# A nanobody on the helix and loops of TRAF3-interacting protein 1

The surface covered by this nanobody centred on a helix with exposed aliphatic side chains and an aspartate, flanked by a largely hydrophobic loop and a more polar stretch. It belonged to TRAF3-interacting protein 1 from Neoptera, and the sequence may represent a single domain.

Target: MTDEVRPEVIKKTQDLLGKYFKKPPLTEKLLRKPPFRFLHDIITAIIKETGFLKGLFTDEELNSDNIKDKEGKLAFLTKLIDVVKLISGANLTVRASKIVSGQEPTKTNELLQAIGKALDKK

Starting nanobody: QVQLQESGGGLVQAGGSLRLSCAASGYPLRIFDNGWYRQAPGKEREFVAAIRTGGSINYADSVKGRFTISRDNAKNTVYLQMNSLKPEDTAVYYCAALLLLYGLNLYWGQGTQVTVSS

Predicted complex (target, then binder):
Amino acid sequence: MTDEVRPEVIKKTQDLLGKYFKKPPLTEKLLRKPPFRFLHDIITAIIKETGFLKGLFTDEELNSDNIKDKEGKLAFLTKLIDVVKLISGANLTVRASKIVSGQEPTKTNELLQAIGKALDKK
Amino acid sequence: QVQLQESGGGLVQAGGSLRLSCAASGYPLRIFDNGWYRQAPGKEREFVAAIRTGGSINYADSVKGRFTISRDNAKNTVYLQMNSLKPEDTAVYYCAALLLLYGLNLYWGQGTQVTVSS
Repeated sequence: MTDEVRPEVIKKTQDLLGKYFKKPPLTEKLLRKPPFRFLHDIITAIIKETGFLKGLFTDEELNSDNIKDKEGKLAFLTKLIDVVKLISGANLTVRASKIVSGQEPTKTNELLQAIGKALDKK
Repeated sequence: QVQLQESGGGLVQAGGSLRLSCAASGYPLRIFDNGWYRQAPGKEREFVAAIRTGGSINYADSVKGRFTISRDNAKNTVYLQMNSLKPEDTAVYYCAALLLLYGLNLYWGQGTQVTVSS
């Protein structure tokens, strides 16, 4: 049950988010199997560059050095997913546990796309 | 400080109905995006429904057509009308409120148990 990310999904994520920040680069390799640190860097960049999601995380949560264990990663991602579902209206099925384990990367890309769409409406 | 208190949960037979309430204190709910989530034992929390400050409404596919979210700003209360209940709807239901003013602040209620027997 390998979840391979289709090229059009990757391109859509790049198109929706890439205009809001330069770093981290949204490479095909990273979007095909997004590690937690990559996702954390994206969220931090979005907050710094656009103000979107400002206030959602504490300064401690925005420092990736403070989030090293599974439970910290799950807490961060769960809060993010909850908020994105609420503000975007997107029908997301992504789960924080699957993100942390590197599974279901298509669903992780859908989360990123929902963030991009929410930014467009800002 | 915003405080959210859910009520209206309980035990109901499959096919039955329940109406959940989420009463808020501290701030008017009309300035929030409001939502209902649920969590069954051993599962991750699941989005159920949202009603936003502009009045737009969204539902999870699993509840669409059976559940209705509404808000009464005069009573500072958000409701979830749950019809045609199924055993898989069994969960603790949580009210959530997301403040969009002054940055994003997410508030949760303590939850109310809904149990649907076959």

Residues are numbered sequentially along each chain, without an antibody numbering scheme. All structures and binding effects here were computed, and only experiments could confirm them.

At the start, the binder's D33 and L98 lay against target L86, with L98 also reaching V83 and I87. Binder Y37, R45 and W108 gathered around target D82, while L104 in CDR3 met the target loop from L53 to L56. Each mutant was made from the best design so far, the incumbent, and compared with it.

## The end of the helix and the CDR3 contacts

R52E, in the binder's CDR2, had a negative predicted effect. Arginine had hydrogen-bonded to the backbone of target L86, and the mutant could not be placed reliably. Glutamate cannot donate a hydrogen bond to a backbone carbonyl, which may explain the result.

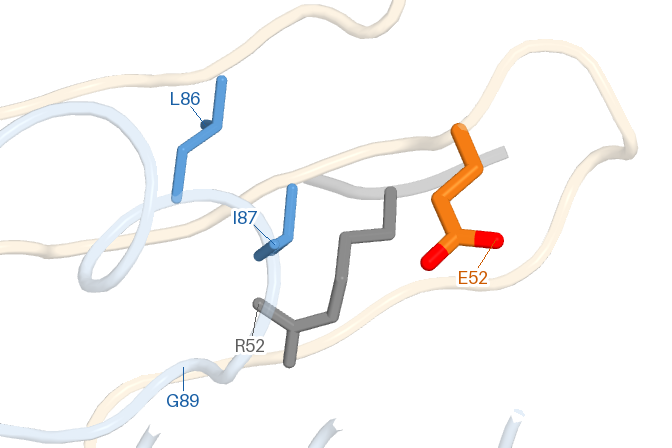
R52E near target L86, I87 and G89, with the old side chain gray, the new one orange and target residues blue. Only one of the repeated predictions is pictured each time, with dashes for its possible hydrogen bonds; the text follows the consensus of the predictions, so the two can differ.

For L106P in CDR3, the predicted effect was negative. Leucine had rested on target V83, whereas the proline mutant had no dependable binding position. Proline's shorter reach and constrained backbone could both have contributed.

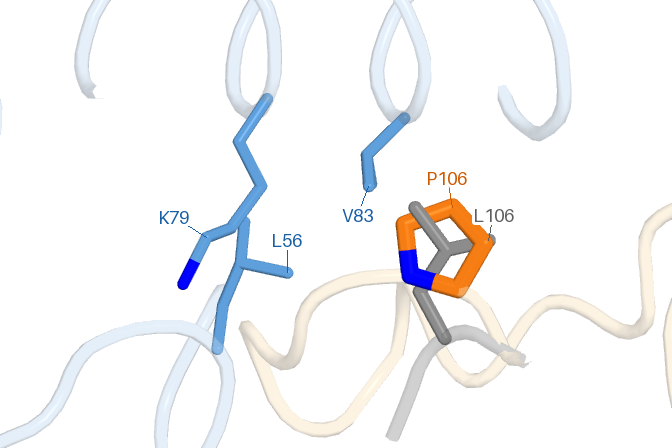
L106P overlaid on the incumbent's pose, near target L56, K79 and V83.

L104N also came out negative in the prediction. The binder's leucine had packed against target L53 and L56 and made backbone hydrogen bonds with K54 and L56. Asparagine left the docking uncertain, suggesting that this site needed a nonpolar side chain.

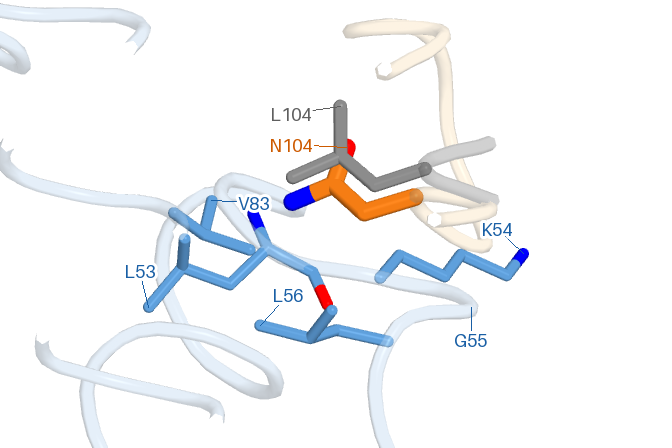
L104N overlaid on the incumbent's pose, beside target L53 to L56 and V83.

The predicted effect of L100T, in CDR3, was negative. Leucine had only grazed target I87, yet threonine gave no trustworthy complex. So faint a contact hardly explained the outcome.

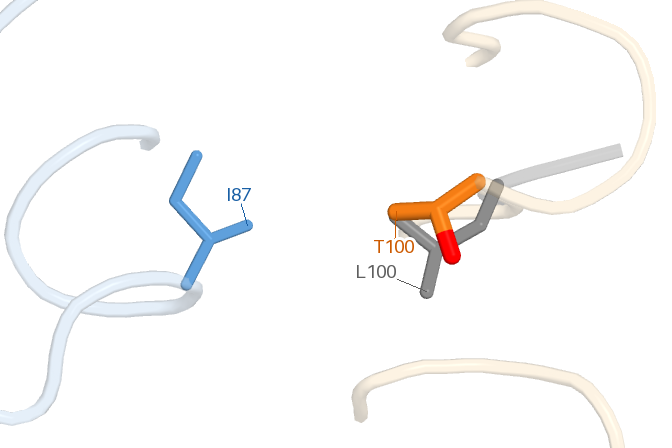
L100T near target I87.

L98A had a negative predicted effect. This CDR3 leucine had spanned target V83, L86 and I87, and no reliable arrangement emerged with alanine. A methyl group was probably too small to cover that hydrophobic patch.

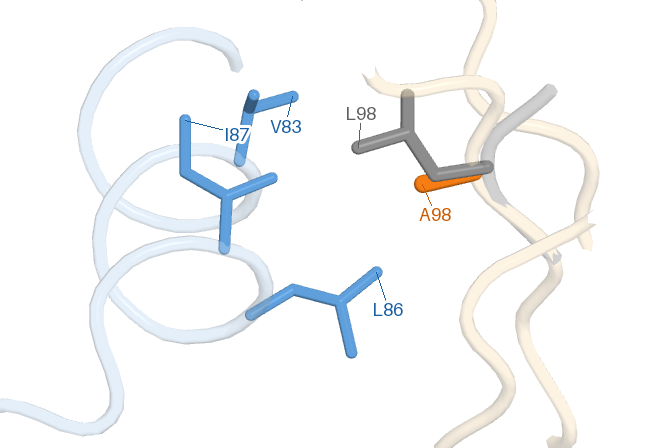
L98A overlaid on the incumbent's pose, facing target V83, L86 and I87.

With N105L, the predicted effect was negative. The binder's asparagine had merely brushed target G55, and the mutant's placement was uncertain. The contacts offered no clear reason.

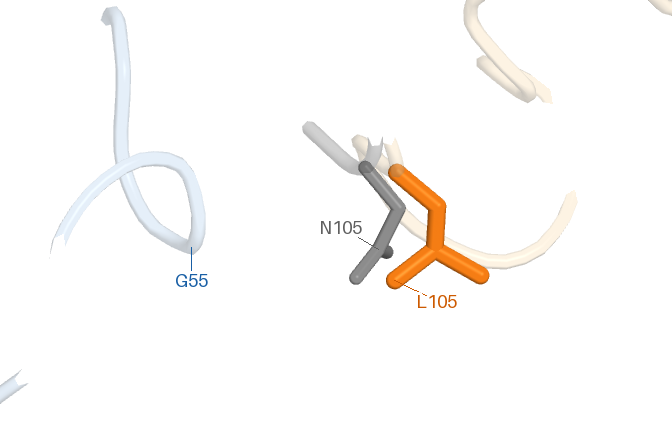
N105L near target G55.

## Between the loop and the helix

L104W had a positive predicted effect and became the incumbent. Like leucine, tryptophan touched target L53 and L56, but it also packed against F52, K54, V83 and I87. The backbone hydrogen bond to K54 remained, though that to L56 was absent from this model. Elsewhere, binder A50 gained packing with target L86, and binder R52 with I87. The broad indole ring seemed to bridge loop and helix.

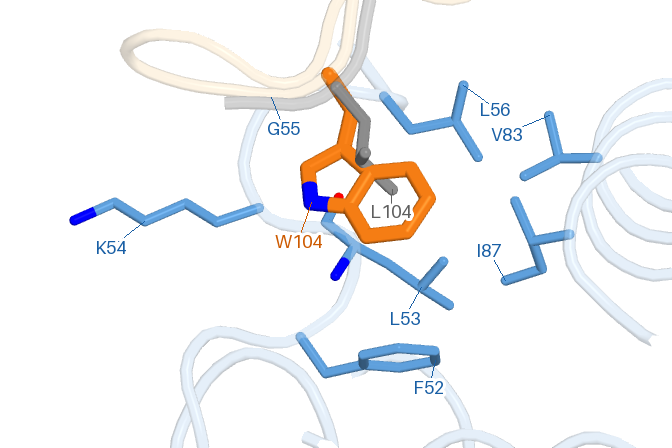
L104W among target F52 to L56, V83 and I87.

W104D was strongly negative in its predicted effect. Where tryptophan had contacted both loop and helix, aspartate yielded no credible complex. Burying a small charged group among hydrophobic residues would likely be costly.

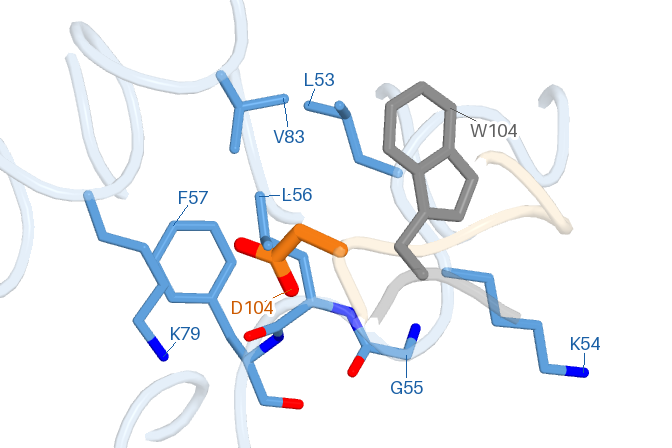
W104D overlaid on the incumbent's pose, near target L53 to F57, K79 and V83.

A50F, in CDR2, produced a large negative predicted effect. Alanine had sat against target L86, and the mutant could not be positioned with confidence. There may have been no room for a phenyl ring.

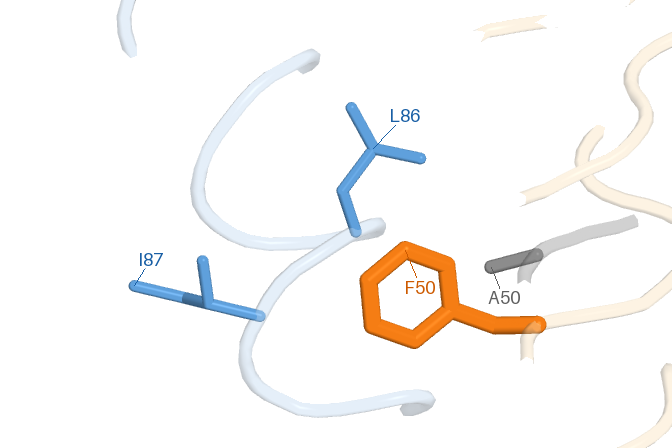
A50F beside target L86 and I87.

For L98Y, the predicted effect was strongly negative. In this incumbent, the binder's leucine packed only against target L86. Tyrosine gave no reliable pose, perhaps because its rigid ring and hydroxyl fitted poorly against the helix.

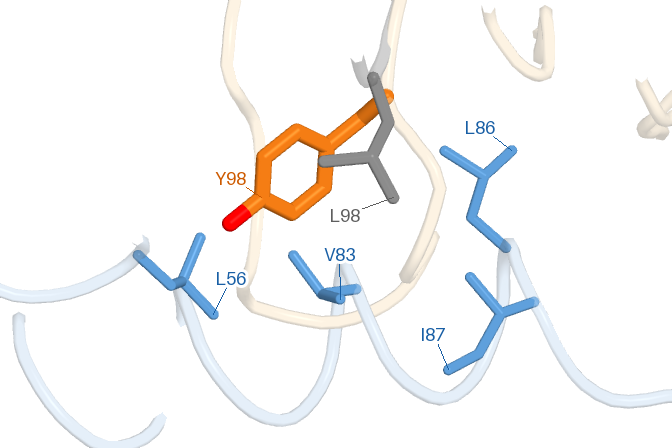
L98Y overlaid on the incumbent's pose, near target L56, V83, L86 and I87.

The predicted effect of W104P was heavily negative, and the binding mode was unresolved. Proline lacks both the ring surface that had covered the target loop and helix and a backbone NH for pairing with that loop. Either loss could have mattered.

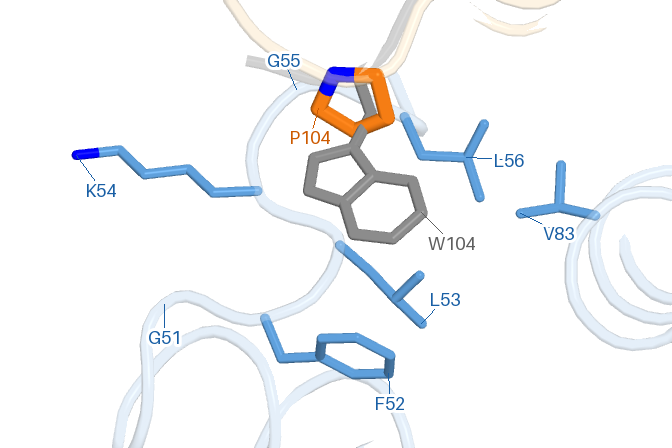
W104P beside target G51 to L56 and V83.

L98M had a large negative predicted effect. Methionine is hydrophobic and similar in size to the leucine that had touched target L86, yet no convincing complex formed in the model. Leucine's particular branched shape may have been important.

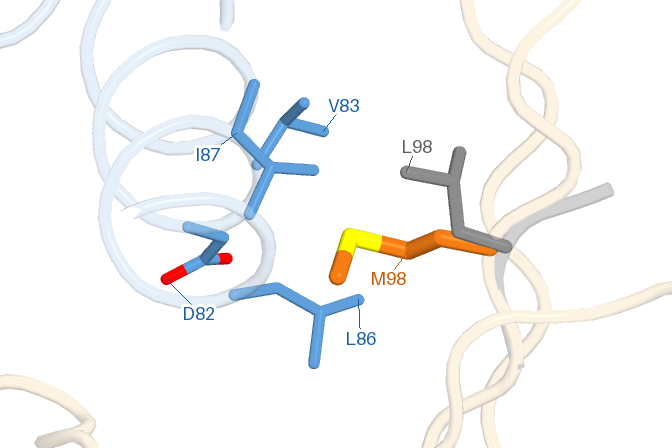
L98M overlaid on the incumbent's pose, near target D82, V83, L86 and I87.

## The helix end and CDR1

R52K was positive in its predicted effect and was carried forward. Arginine had hydrogen-bonded to the backbone of target L86; lysine bonded to that of I87 instead and kept the packing on I87. Binder Y37 gained contact with target L86 and binder L98 regained V83, while binder E44 lost its backbone bonds to target A96 and S97. Together with the glutamate result, this suggested that the helix end suited a positively charged donor.

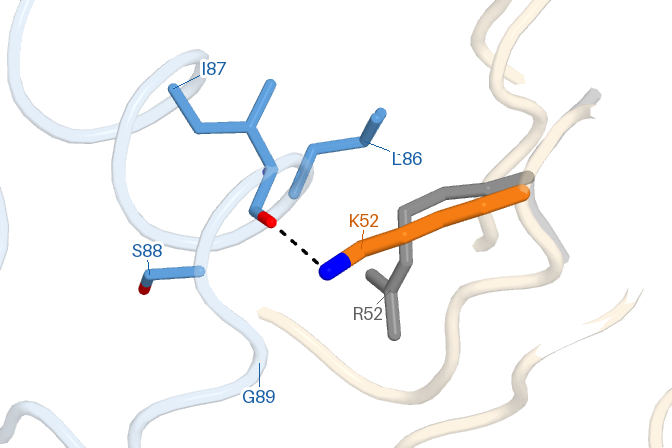
R52K beside target L86, I87, S88 and G89.

L29S, in CDR1, gave a positive predicted effect and joined the incumbent. Neither leucine nor serine touched the target consistently, so the contacts left the gain unexplained.

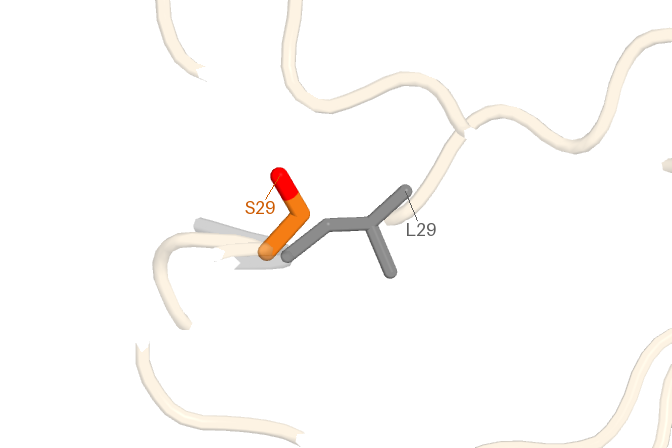
L29S, with no target residue close enough to draw.

## CDR3 along the hydrophobic face

For L98V, the predicted effect was negative. Valine kept leucine's contacts with target V83 and L86 and added I87, while binder N58 picked up target G89. The wider set of contacts did not explain the decline, though the shorter side chain may have fitted less snugly.

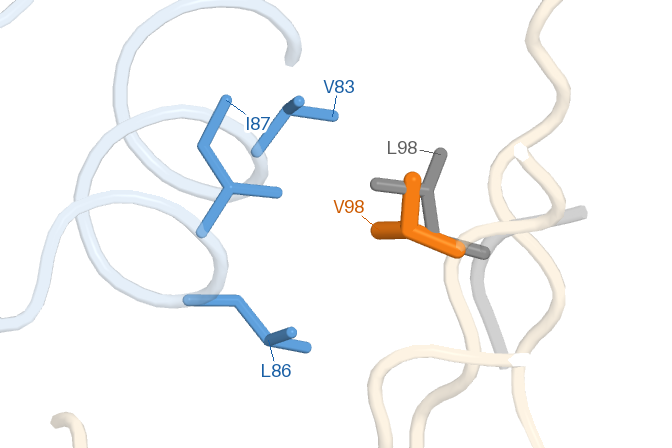
L98V facing target V83, L86 and I87.

N105R had a positive predicted effect and was kept. Neither asparagine nor arginine made a lasting target contact in these models. Why arginine helped where leucine had hurt was not evident from the interface.

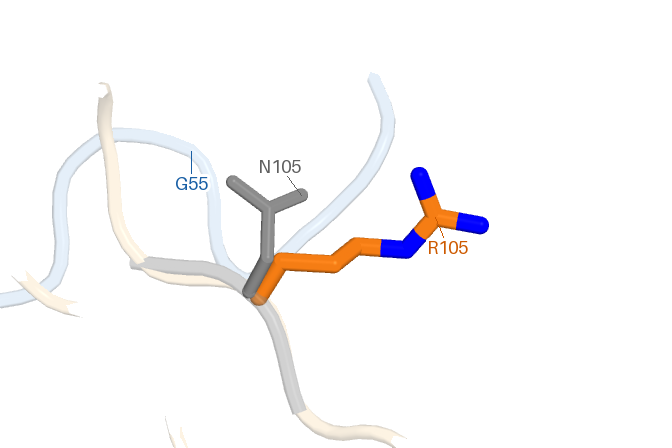
N105R near target G55.

W104L, restoring the original residue, had a strongly negative predicted effect. Both versions made backbone hydrogen bonds with target K54 and L56, but leucine packed only on L53, giving up F52, K54, L56, V83 and I87. Binder L98 gained target I87. With the backbone pairing intact, the result pointed to the ring's packing as tryptophan's advantage.

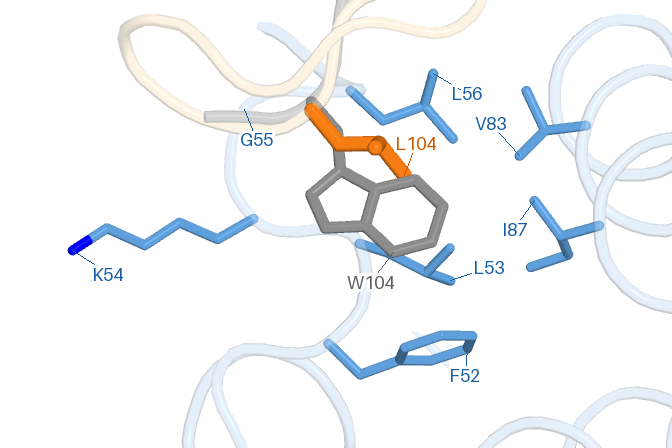
W104L among target F52 to L56, V83 and I87.

The predicted effect of L106F was negative. Phenylalanine extended leucine's contact with target V83 to D82 and L86, and binder L98 gained I87. However, binder W104 lost its packing against target L56 and V83, so the added ring may have nudged a more valuable neighbour aside.

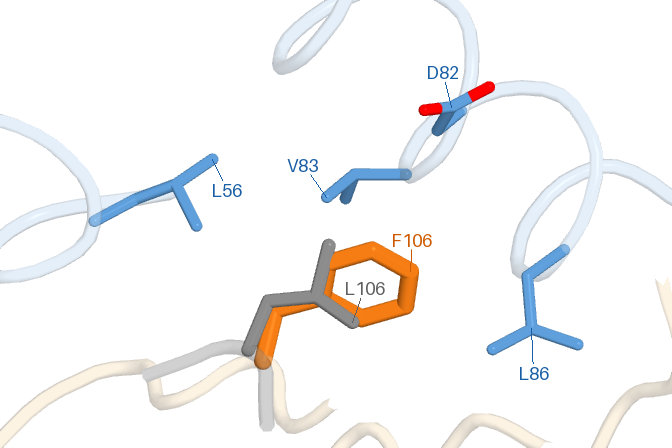
L106F near target L56, D82, V83 and L86.

L98D brought a large negative predicted effect. Leucine had covered target V83 and L86, while the aspartate mutant could not be docked with confidence. A carboxylate was probably a poor match for that nonpolar surface.

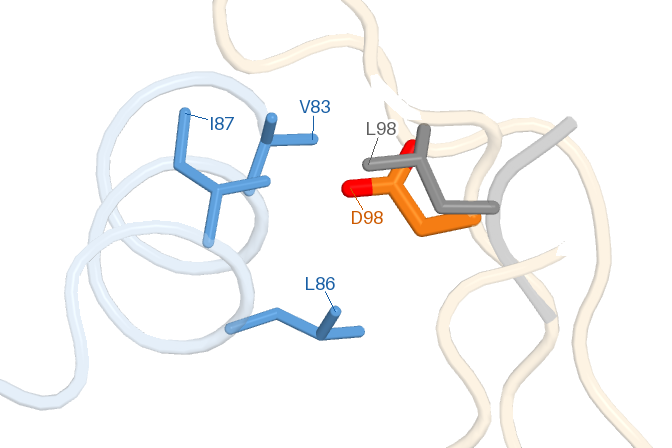
L98D overlaid on the incumbent's pose, facing target V83, L86 and I87.

## What this target wants from a binder

The best design carried L104W, R52K, L29S and N105R. Its predicted binding was far better than the starting nanobody's, and its interface was modelled with confidence.

Final nanobody: QVQLQESGGGLVQAGGSLRLSCAASGYPSRIFDNGWYRQAPGKEREFVAAIKTGGSINYADSVKGRFTISRDNAKNTVYLQMNSLKPEDTAVYYCAALLLLYGWRLYWGQGTQVTVSS

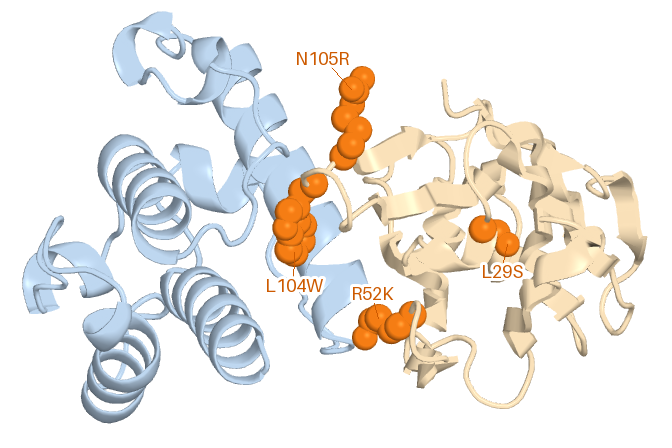
The final complex, with the target pale blue, the binder pale orange and changed side chains as orange spheres.

The predictions favored a large aromatic side chain at binder position 104, bridging target F52 to L56 with V83 and I87 while its backbone paired with the loop. Over target V83 and L86, they favored leucine at binder positions 98 and 106 and a small alanine at 50. At the helix end, lysine was preferred at binder position 52, donating a hydrogen bond to the backbone of target I87. Binder S29, L100 and R105 were also preferred, for reasons the contacts did not reveal.

The binder's framework supplied further contacts, though no mutant tested them: Y37, R45 and W108 around target D82, F47 on K85, D61 with N91, and E44 with R95 and S97.

The predictions argued against acidic residues at binder positions 52, 98 and 104, proline at 104 or 106, and aromatic rings at 50, 98 or 106. Even conservative replacements for L98 fared worse, suggesting that this target rewarded an exact fit more than simply added hydrophobic bulk.